# Mutating a nanobody against Immunity protein 22

The target was the bacterial Immunity protein 22: MSTYNVTTKIHVWLGKTAQSREEFARYFDGSPAGHDQGHGASQFDHDLQLAWYDDDLIGVYYNEEDDSLATAIDEIPTSPRSIGQIQARCQEVGLTAANAMFYYEYAGLVVPDPARRYNDLTYLGCFDNA

Starting nanobody, numbered sequentially along the chain: QVQLQESGGGLVQAGGSLRLSCAASGNFLISNPMGWYRQAPGKEREFVASIKWLGETDYADSVKGRFTISRDNAKNTVYLQMNSLKPEDTAVYYCAVRPRPKGGGPEYYYYWGQGTQVTVSS

All structures and binding effects here were computed, and none was measured.

## 1. Gly26Gln/Leu29Pro/Pro106Arg

Gly26Gln/Leu29Pro/Pro106Arg was expected to weaken binding. In CDR1, Leu29 had rested against target Tyr61 and Tyr103, whereas proline only grazed the surface. Gln26 gained a backbone hydrogen bond to target Arg21, and Arg106 found no stable partner. The lost packing was a plausible cause, though not isolated here.

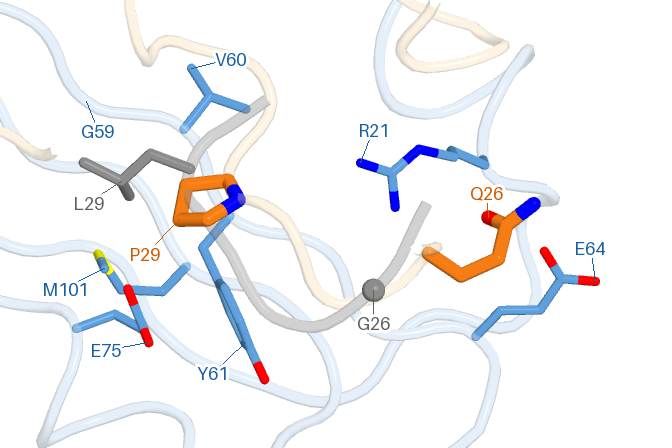
Leu29Pro and Gly26Gln, old side chains gray and new ones orange, with target residues including Arg21, Val60 and Tyr61 in blue. Only one of the repeated predictions is pictured each time, with dashes for its possible hydrogen bonds; some don't hold up in repeat predictions, and the text doesn't count them.

## 2. Gly26Gln/Glu56Asp

Swapped into the parent, still the starting nanobody, Gly26Gln/Glu56Asp impaired predicted binding. Gln26 merely brushed target Arg21, and the binder's new Asp56 in CDR2 lightly touched target Asp55. Such faint contacts did not explain the loss.

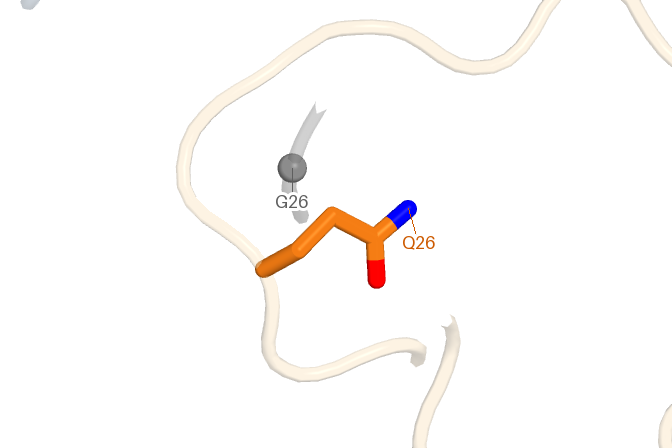
Gly26Gln, with no target residue near enough to draw.

## 3. Trp53Pro

Under Trp53Pro, modelled binding was far worse. This CDR2 tryptophan had lain against target Phe28, Ile58 and Val60, and the mutant could not be placed reliably on the target. Proline probably failed to cover that hydrophobic patch and may also have distorted the loop.

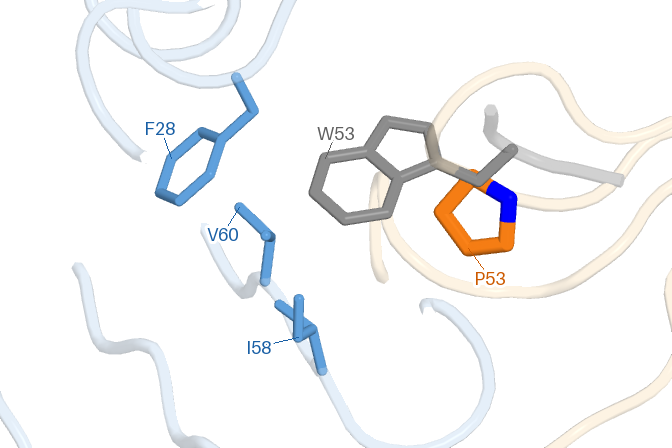
Trp53Pro beside target Phe28, Ile58 and Val60.

## 4. Gly26Glu

With Gly26Glu, the nanobody was predicted to grip the target less well. Glycine had skimmed target Arg21 and Tyr62, but glutamate made no lasting contact, and binder Lys102 lost its hydrogen bond to the backbone of target Asp74. Extra negative charge may have suited this acidic target poorly.

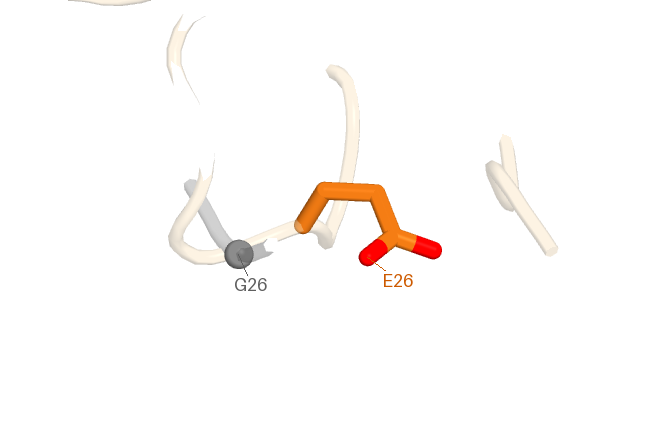
Gly26Glu, with no target residue within drawing range.

## 5. Pro99Arg/Gly104Pro

There was reason to expect stronger binding from Pro99Arg/Gly104Pro, which became the parent. Neither CDR3 position had engaged the target steadily before. Now Arg99 formed a salt bridge with target Glu75, and Pro104 leaned on target Ala130.

The nanobody also shifted, pairing its Lys52 with target Asp55 and its Arg98 with target Asp56, while its Leu54 let go of target Asp55. Better charge pairing probably helped, but neither mutation could be credited alone.

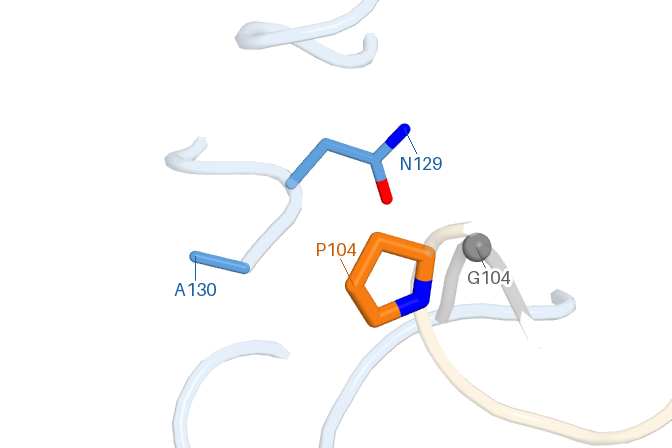
Gly104Pro near target Asn129 and Ala130, with the old binder laid onto the new pose.

## 6. Leu54Trp/Arg100His/Pro104Leu

Set against the parent, Leu54Trp/Arg100His/Pro104Leu was computed to bind more weakly. Trp54 traded leucine's contacts with target Phe28 and Asp29 for target Ser31, Pro32, Tyr53 and Asp55. Histidine, shorter than arginine and mostly neutral, lost the salt bridge to target Glu105, and Leu104 lost touch with target Ala130. The larger ring at 54 apparently did not compensate.

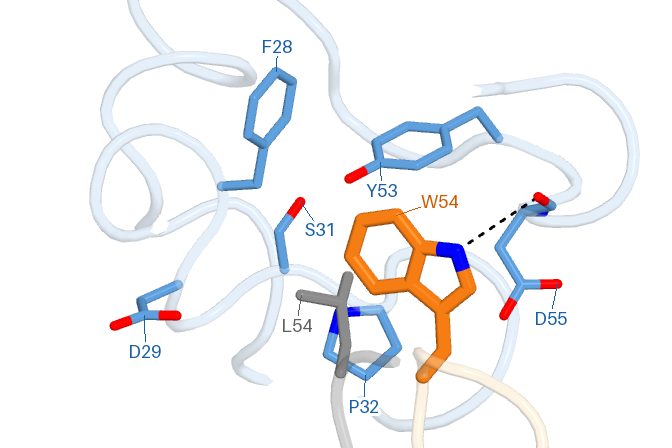
Leu54Trp among target Phe28, Asp29, Ser31, Pro32, Tyr53 and Asp55.

## 7. Ser31Ile/Lys52Arg

Ser31Ile/Lys52Arg was expected to weaken binding greatly. Ser31 had hydrogen-bonded to the backbone of target Val60 through both its hydroxyl and its main chain, whereas isoleucine offered only packing. The pose moved, pulling binder Leu29 off the target tyrosines and breaking binder Ile30's backbone bond to target Val60. Arg52 added target Asp54 to lysine's salt-bridge partners, seemingly too little to offset the disrupted CDR1.

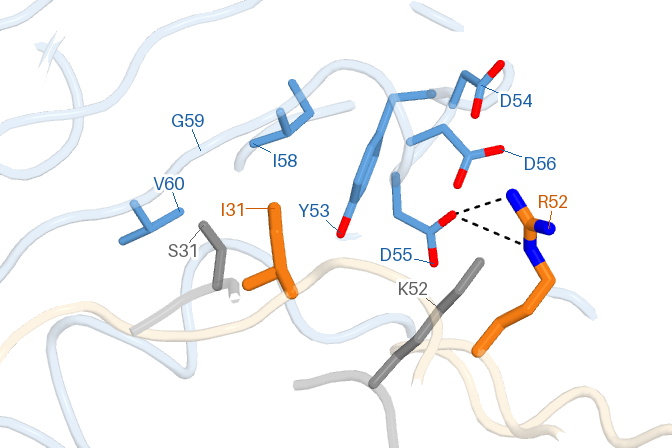
Ser31Ile and Lys52Arg with target residues including Asp54, Asp55, Asp56 and Val60.

## 8. Ile30Asn/Arg98Tyr/Pro104Ala

Introduced into the parent, Ile30Asn/Arg98Tyr/Pro104Ala severely impaired predicted binding. In a shifted pose, polar Asn30 gave up isoleucine's packing against target Val60 and Tyr62, along with the backbone hydrogen bond. Tyr98 lost the salt bridge to target Asp56, and Ala104 the contact with target Ala130. Any of these could have contributed.

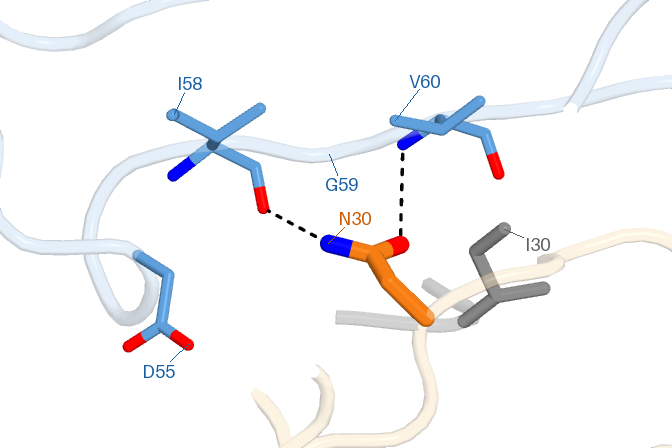
Ile30Asn near target Ile58, Gly59 and Val60, with the old binder superimposed on the new pose.

## 9. Pro101Glu

Under Pro101Glu, modelled binding was better, and this mutant became the parent. Both proline and glutamate only grazed target Pro77, and binder Lys102 lost a hydrogen bond to the backbone of target Ile76, so the contacts did not account for the gain. Removing proline might have relaxed CDR3.

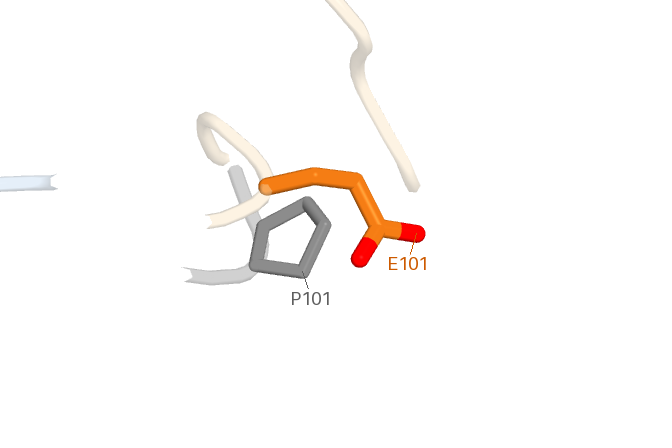
Pro101Glu, with no target residue close enough to show.

## 10. Leu54Pro

With Leu54Pro, the predicted grip was far worse. Leucine had only light contact with target Phe28 and Asp29 in this parent, and proline still brushed the latter. Since little packing was lost, proline's rigid backbone may instead have disturbed the loop carrying binder Trp53.

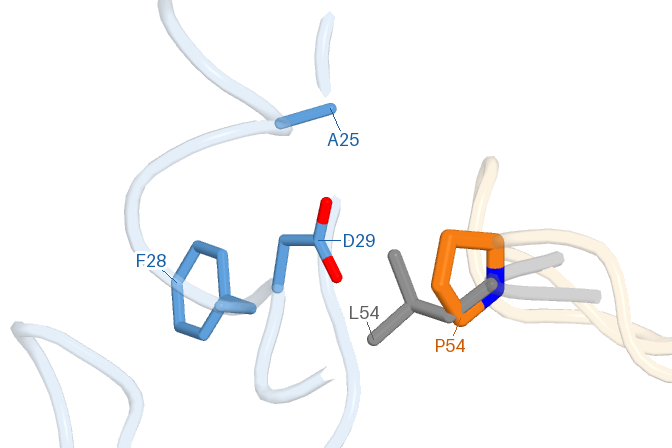
Leu54Pro beside target Ala25, Phe28 and Asp29.

## 11. Ile30Tyr/Glu56Ser/Arg100Met

There was reason to expect much weaker binding from Ile30Tyr/Glu56Ser/Arg100Met. Tyr30 kept the backbone bond to target Val60 and spread onto target Arg21, Ala25 and Tyr62, while Ser56 removed a like charge near target Asp55. Met100 stayed against target Pro77 but could not pair with target Glu105. That missing salt bridge, or crowding by the tyrosine, may have outweighed the apparent gains.

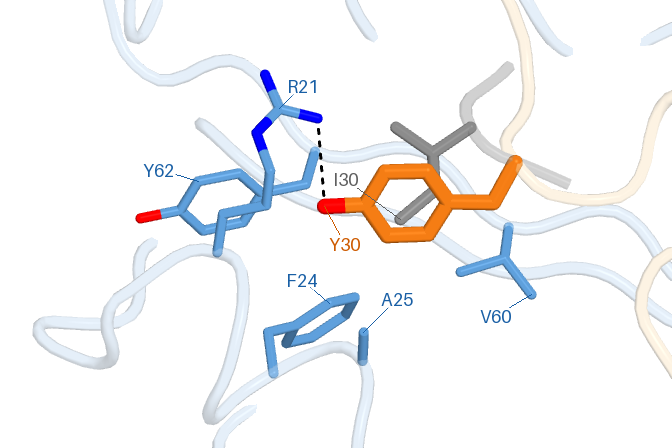
Ile30Tyr among target Arg21, Phe24, Ala25, Val60 and Tyr62.

## 12. Leu29Val/Ile30Val/Ser31Ala

Compared with the parent, Leu29Val/Ile30Val/Ser31Ala was computed to bind far more weakly. Val30 preserved isoleucine's contacts, but Val29 no longer reached target Tyr61 and Tyr103, and Ala31 lacked serine's hydrogen bonds to target Val60. Trimming these side chains together probably loosened the fit along the target strand.

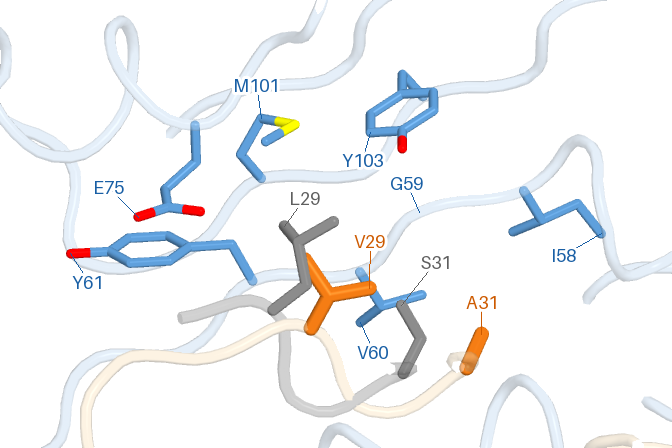
Leu29Val and Ser31Ala with target residues including Val60, Tyr61 and Tyr103.

## 13. Gly26Gln/Ser31Thr

Gly26Gln/Ser31Thr was expected to weaken binding sharply. Gln26 scarcely reached target Arg21, and Thr31 hydrogen-bonded to the backbone of target Ile58 instead of Val60. Binder Asn27, Leu29 and Lys52 lost contacts with target Asn63, Tyr103 and Asp55, respectively. The damage could not be assigned to either mutation alone.

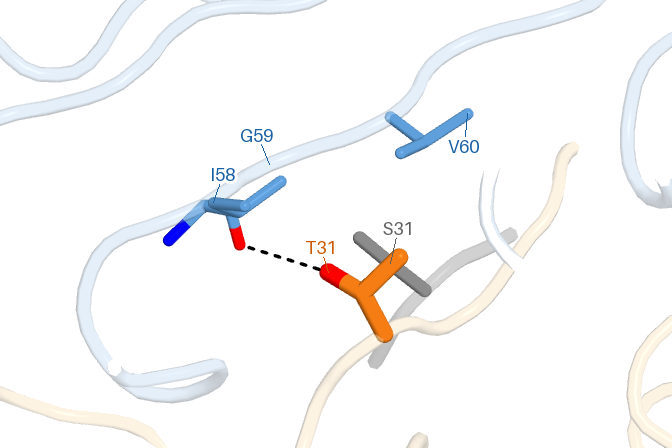
Ser31Thr against target Ile58, Gly59 and Val60.

## 14. Leu29Pro

Placed in the parent by itself, Leu29Pro badly impaired predicted binding. Leucine had nestled against target Val60, Tyr61 and Tyr103, whereas proline sat against target Glu75. This single mutation showed the position's importance, most likely because leucine's long nonpolar side chain could reach the aromatic patch.

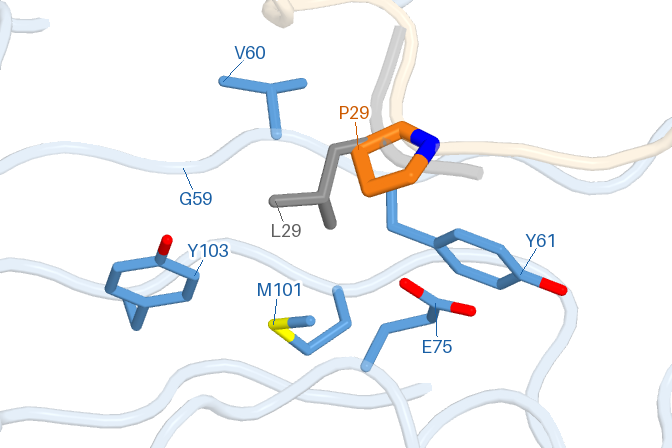
Leu29Pro with target residues including Val60, Tyr61, Glu75 and Tyr103.

## 15. Leu29Pro/Pro106Arg

Under Leu29Pro/Pro106Arg, modelled binding was far worse. Where Pro106 had only skimmed target Thr7, arginine formed a salt bridge with target Glu105 and a hydrogen bond to the backbone of target Asp56. Pro29 again missed the target tyrosines, and the new CDR3 contacts did not rescue it.

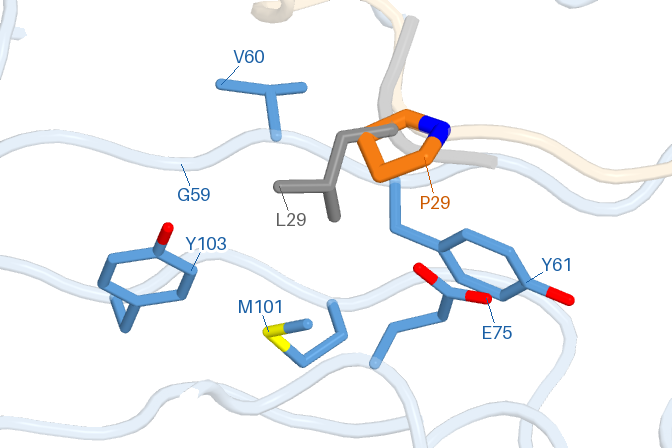
Leu29Pro near target Tyr61, Glu75, Met101 and Tyr103.

## 16. Gly26Gln/Asn27Arg/Glu56Asp

With Gly26Gln/Asn27Arg/Glu56Asp, the nanobody was predicted to grip better, and all three mutations were carried forward. Arg27 exchanged asparagine's hydrogen bond to target Asn63 for salt bridges with target Asp74 and Glu75, plus contact with target Thr71. Unlike glycine, Gln26 settled against target Asn63 and Glu64, hydrogen-bonding to the latter's backbone. Binder Asp56 still left a like charge near target Asp55.

Gly26Gln/Glu56Asp had fared worse in mutant 2, which suggested that Arg27 made the difference, although the parents differed.

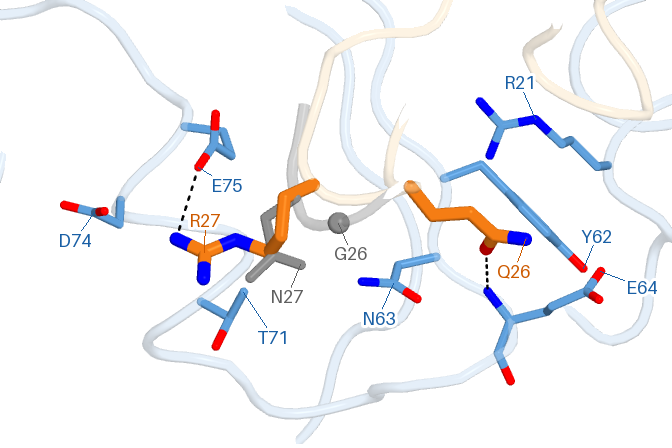
Asn27Arg and Gly26Gln with target residues including Asn63, Glu64, Thr71, Asp74 and Glu75.

## 17. Leu29Pro/Ser31Thr/Pro106Arg

There was reason to expect far weaker binding from Leu29Pro/Ser31Thr/Pro106Arg. Pro29 once more left the hydrophobic patch for target Glu75. Thr31 kept a hydrogen bond to target Val60 but not Ile58, and Arg106 lay against target Thr7 without a salt bridge. Given mutant 14, Pro29 was the likeliest cause.

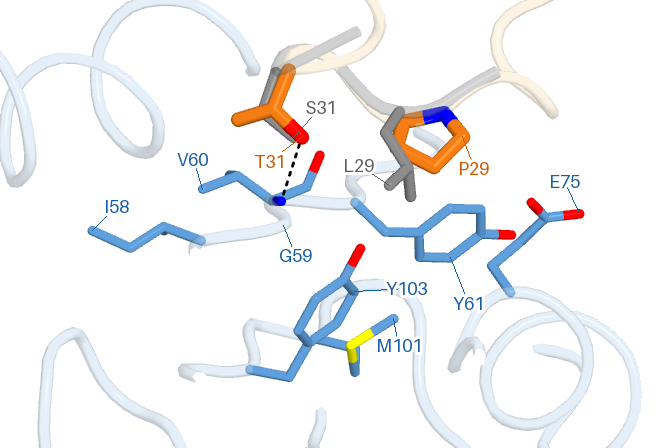
Ser31Thr and Leu29Pro with target residues including Ile58, Val60, Tyr61 and Tyr103.

## 18. Ser31Thr

The Ser31Thr mutant and the parent were computed to bind about equally, and the parent was kept. Threonine lost the hydrogen bond to target Ile58 but retained the one to target Val60, along with the packing against target Gly59 and Val60. A small hydroxyl side chain seemed sufficient here, so the drop in mutant 13 may have depended on its accompanying mutation or its parent.

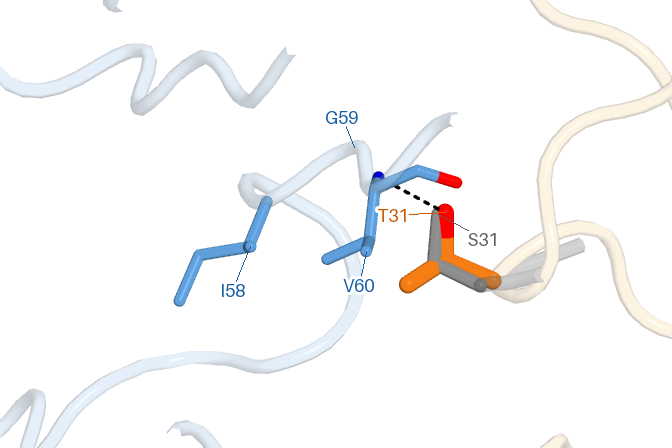
Ser31Thr beside target Ile58, Gly59 and Val60.

## The best design and what the target wants

Mutant 16 was the best overall, with far better predicted binding than the start and a confidently modelled interface. It carried Gly26Gln/Asn27Arg/Glu56Asp/Pro99Arg/Pro101Glu/Gly104Pro.

Final sequence: QVQLQESGGGLVQAGGSLRLSCAASQRFLISNPMGWYRQAPGKEREFVASIKWLGDTDYADSVKGRFTISRDNAKNTVYLQMNSLKPEDTAVYYCAVRRREKGPGPEYYYYWGQGTQVTVSS

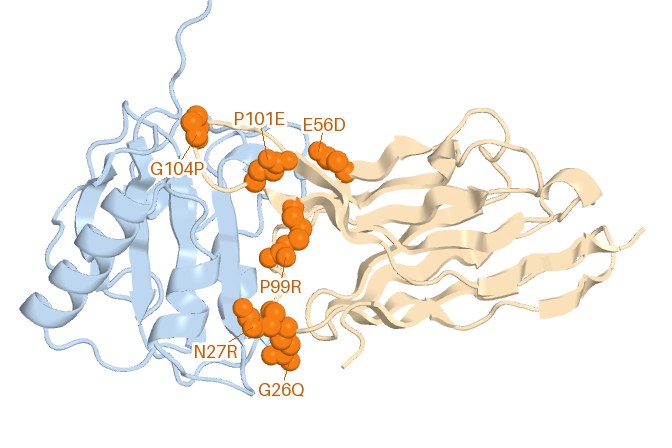
The final complex, target pale blue and binder pale orange, with side chains that differ from the start as orange spheres.

The predictions favored a CDR1 fitted closely to the target strand around Val60. On the binder, that meant leucine at 29 to reach target Tyr61 and Tyr103, an aliphatic residue such as isoleucine at 30 with its backbone hydrogen bond intact, and a small hydroxyl side chain at 31. In CDR2, they favored the large aromatic Trp53 over target Phe28 and Val60.

Around that core, they favored positive charges facing the target's acids: binder Arg27, Arg99 and Lys102 at target Asp74 and Glu75, binder Lys52 and Arg98 at target Asp55 and Asp56, and binder Arg100 at target Glu105.

They argued against proline at binder positions 29, 53 and 54 and, less directly, against removing the hydroxyl at 31 or the arginines at 98 and 100. Extra salt bridges did not restore predicted binding once the CDR1 core had been disrupted.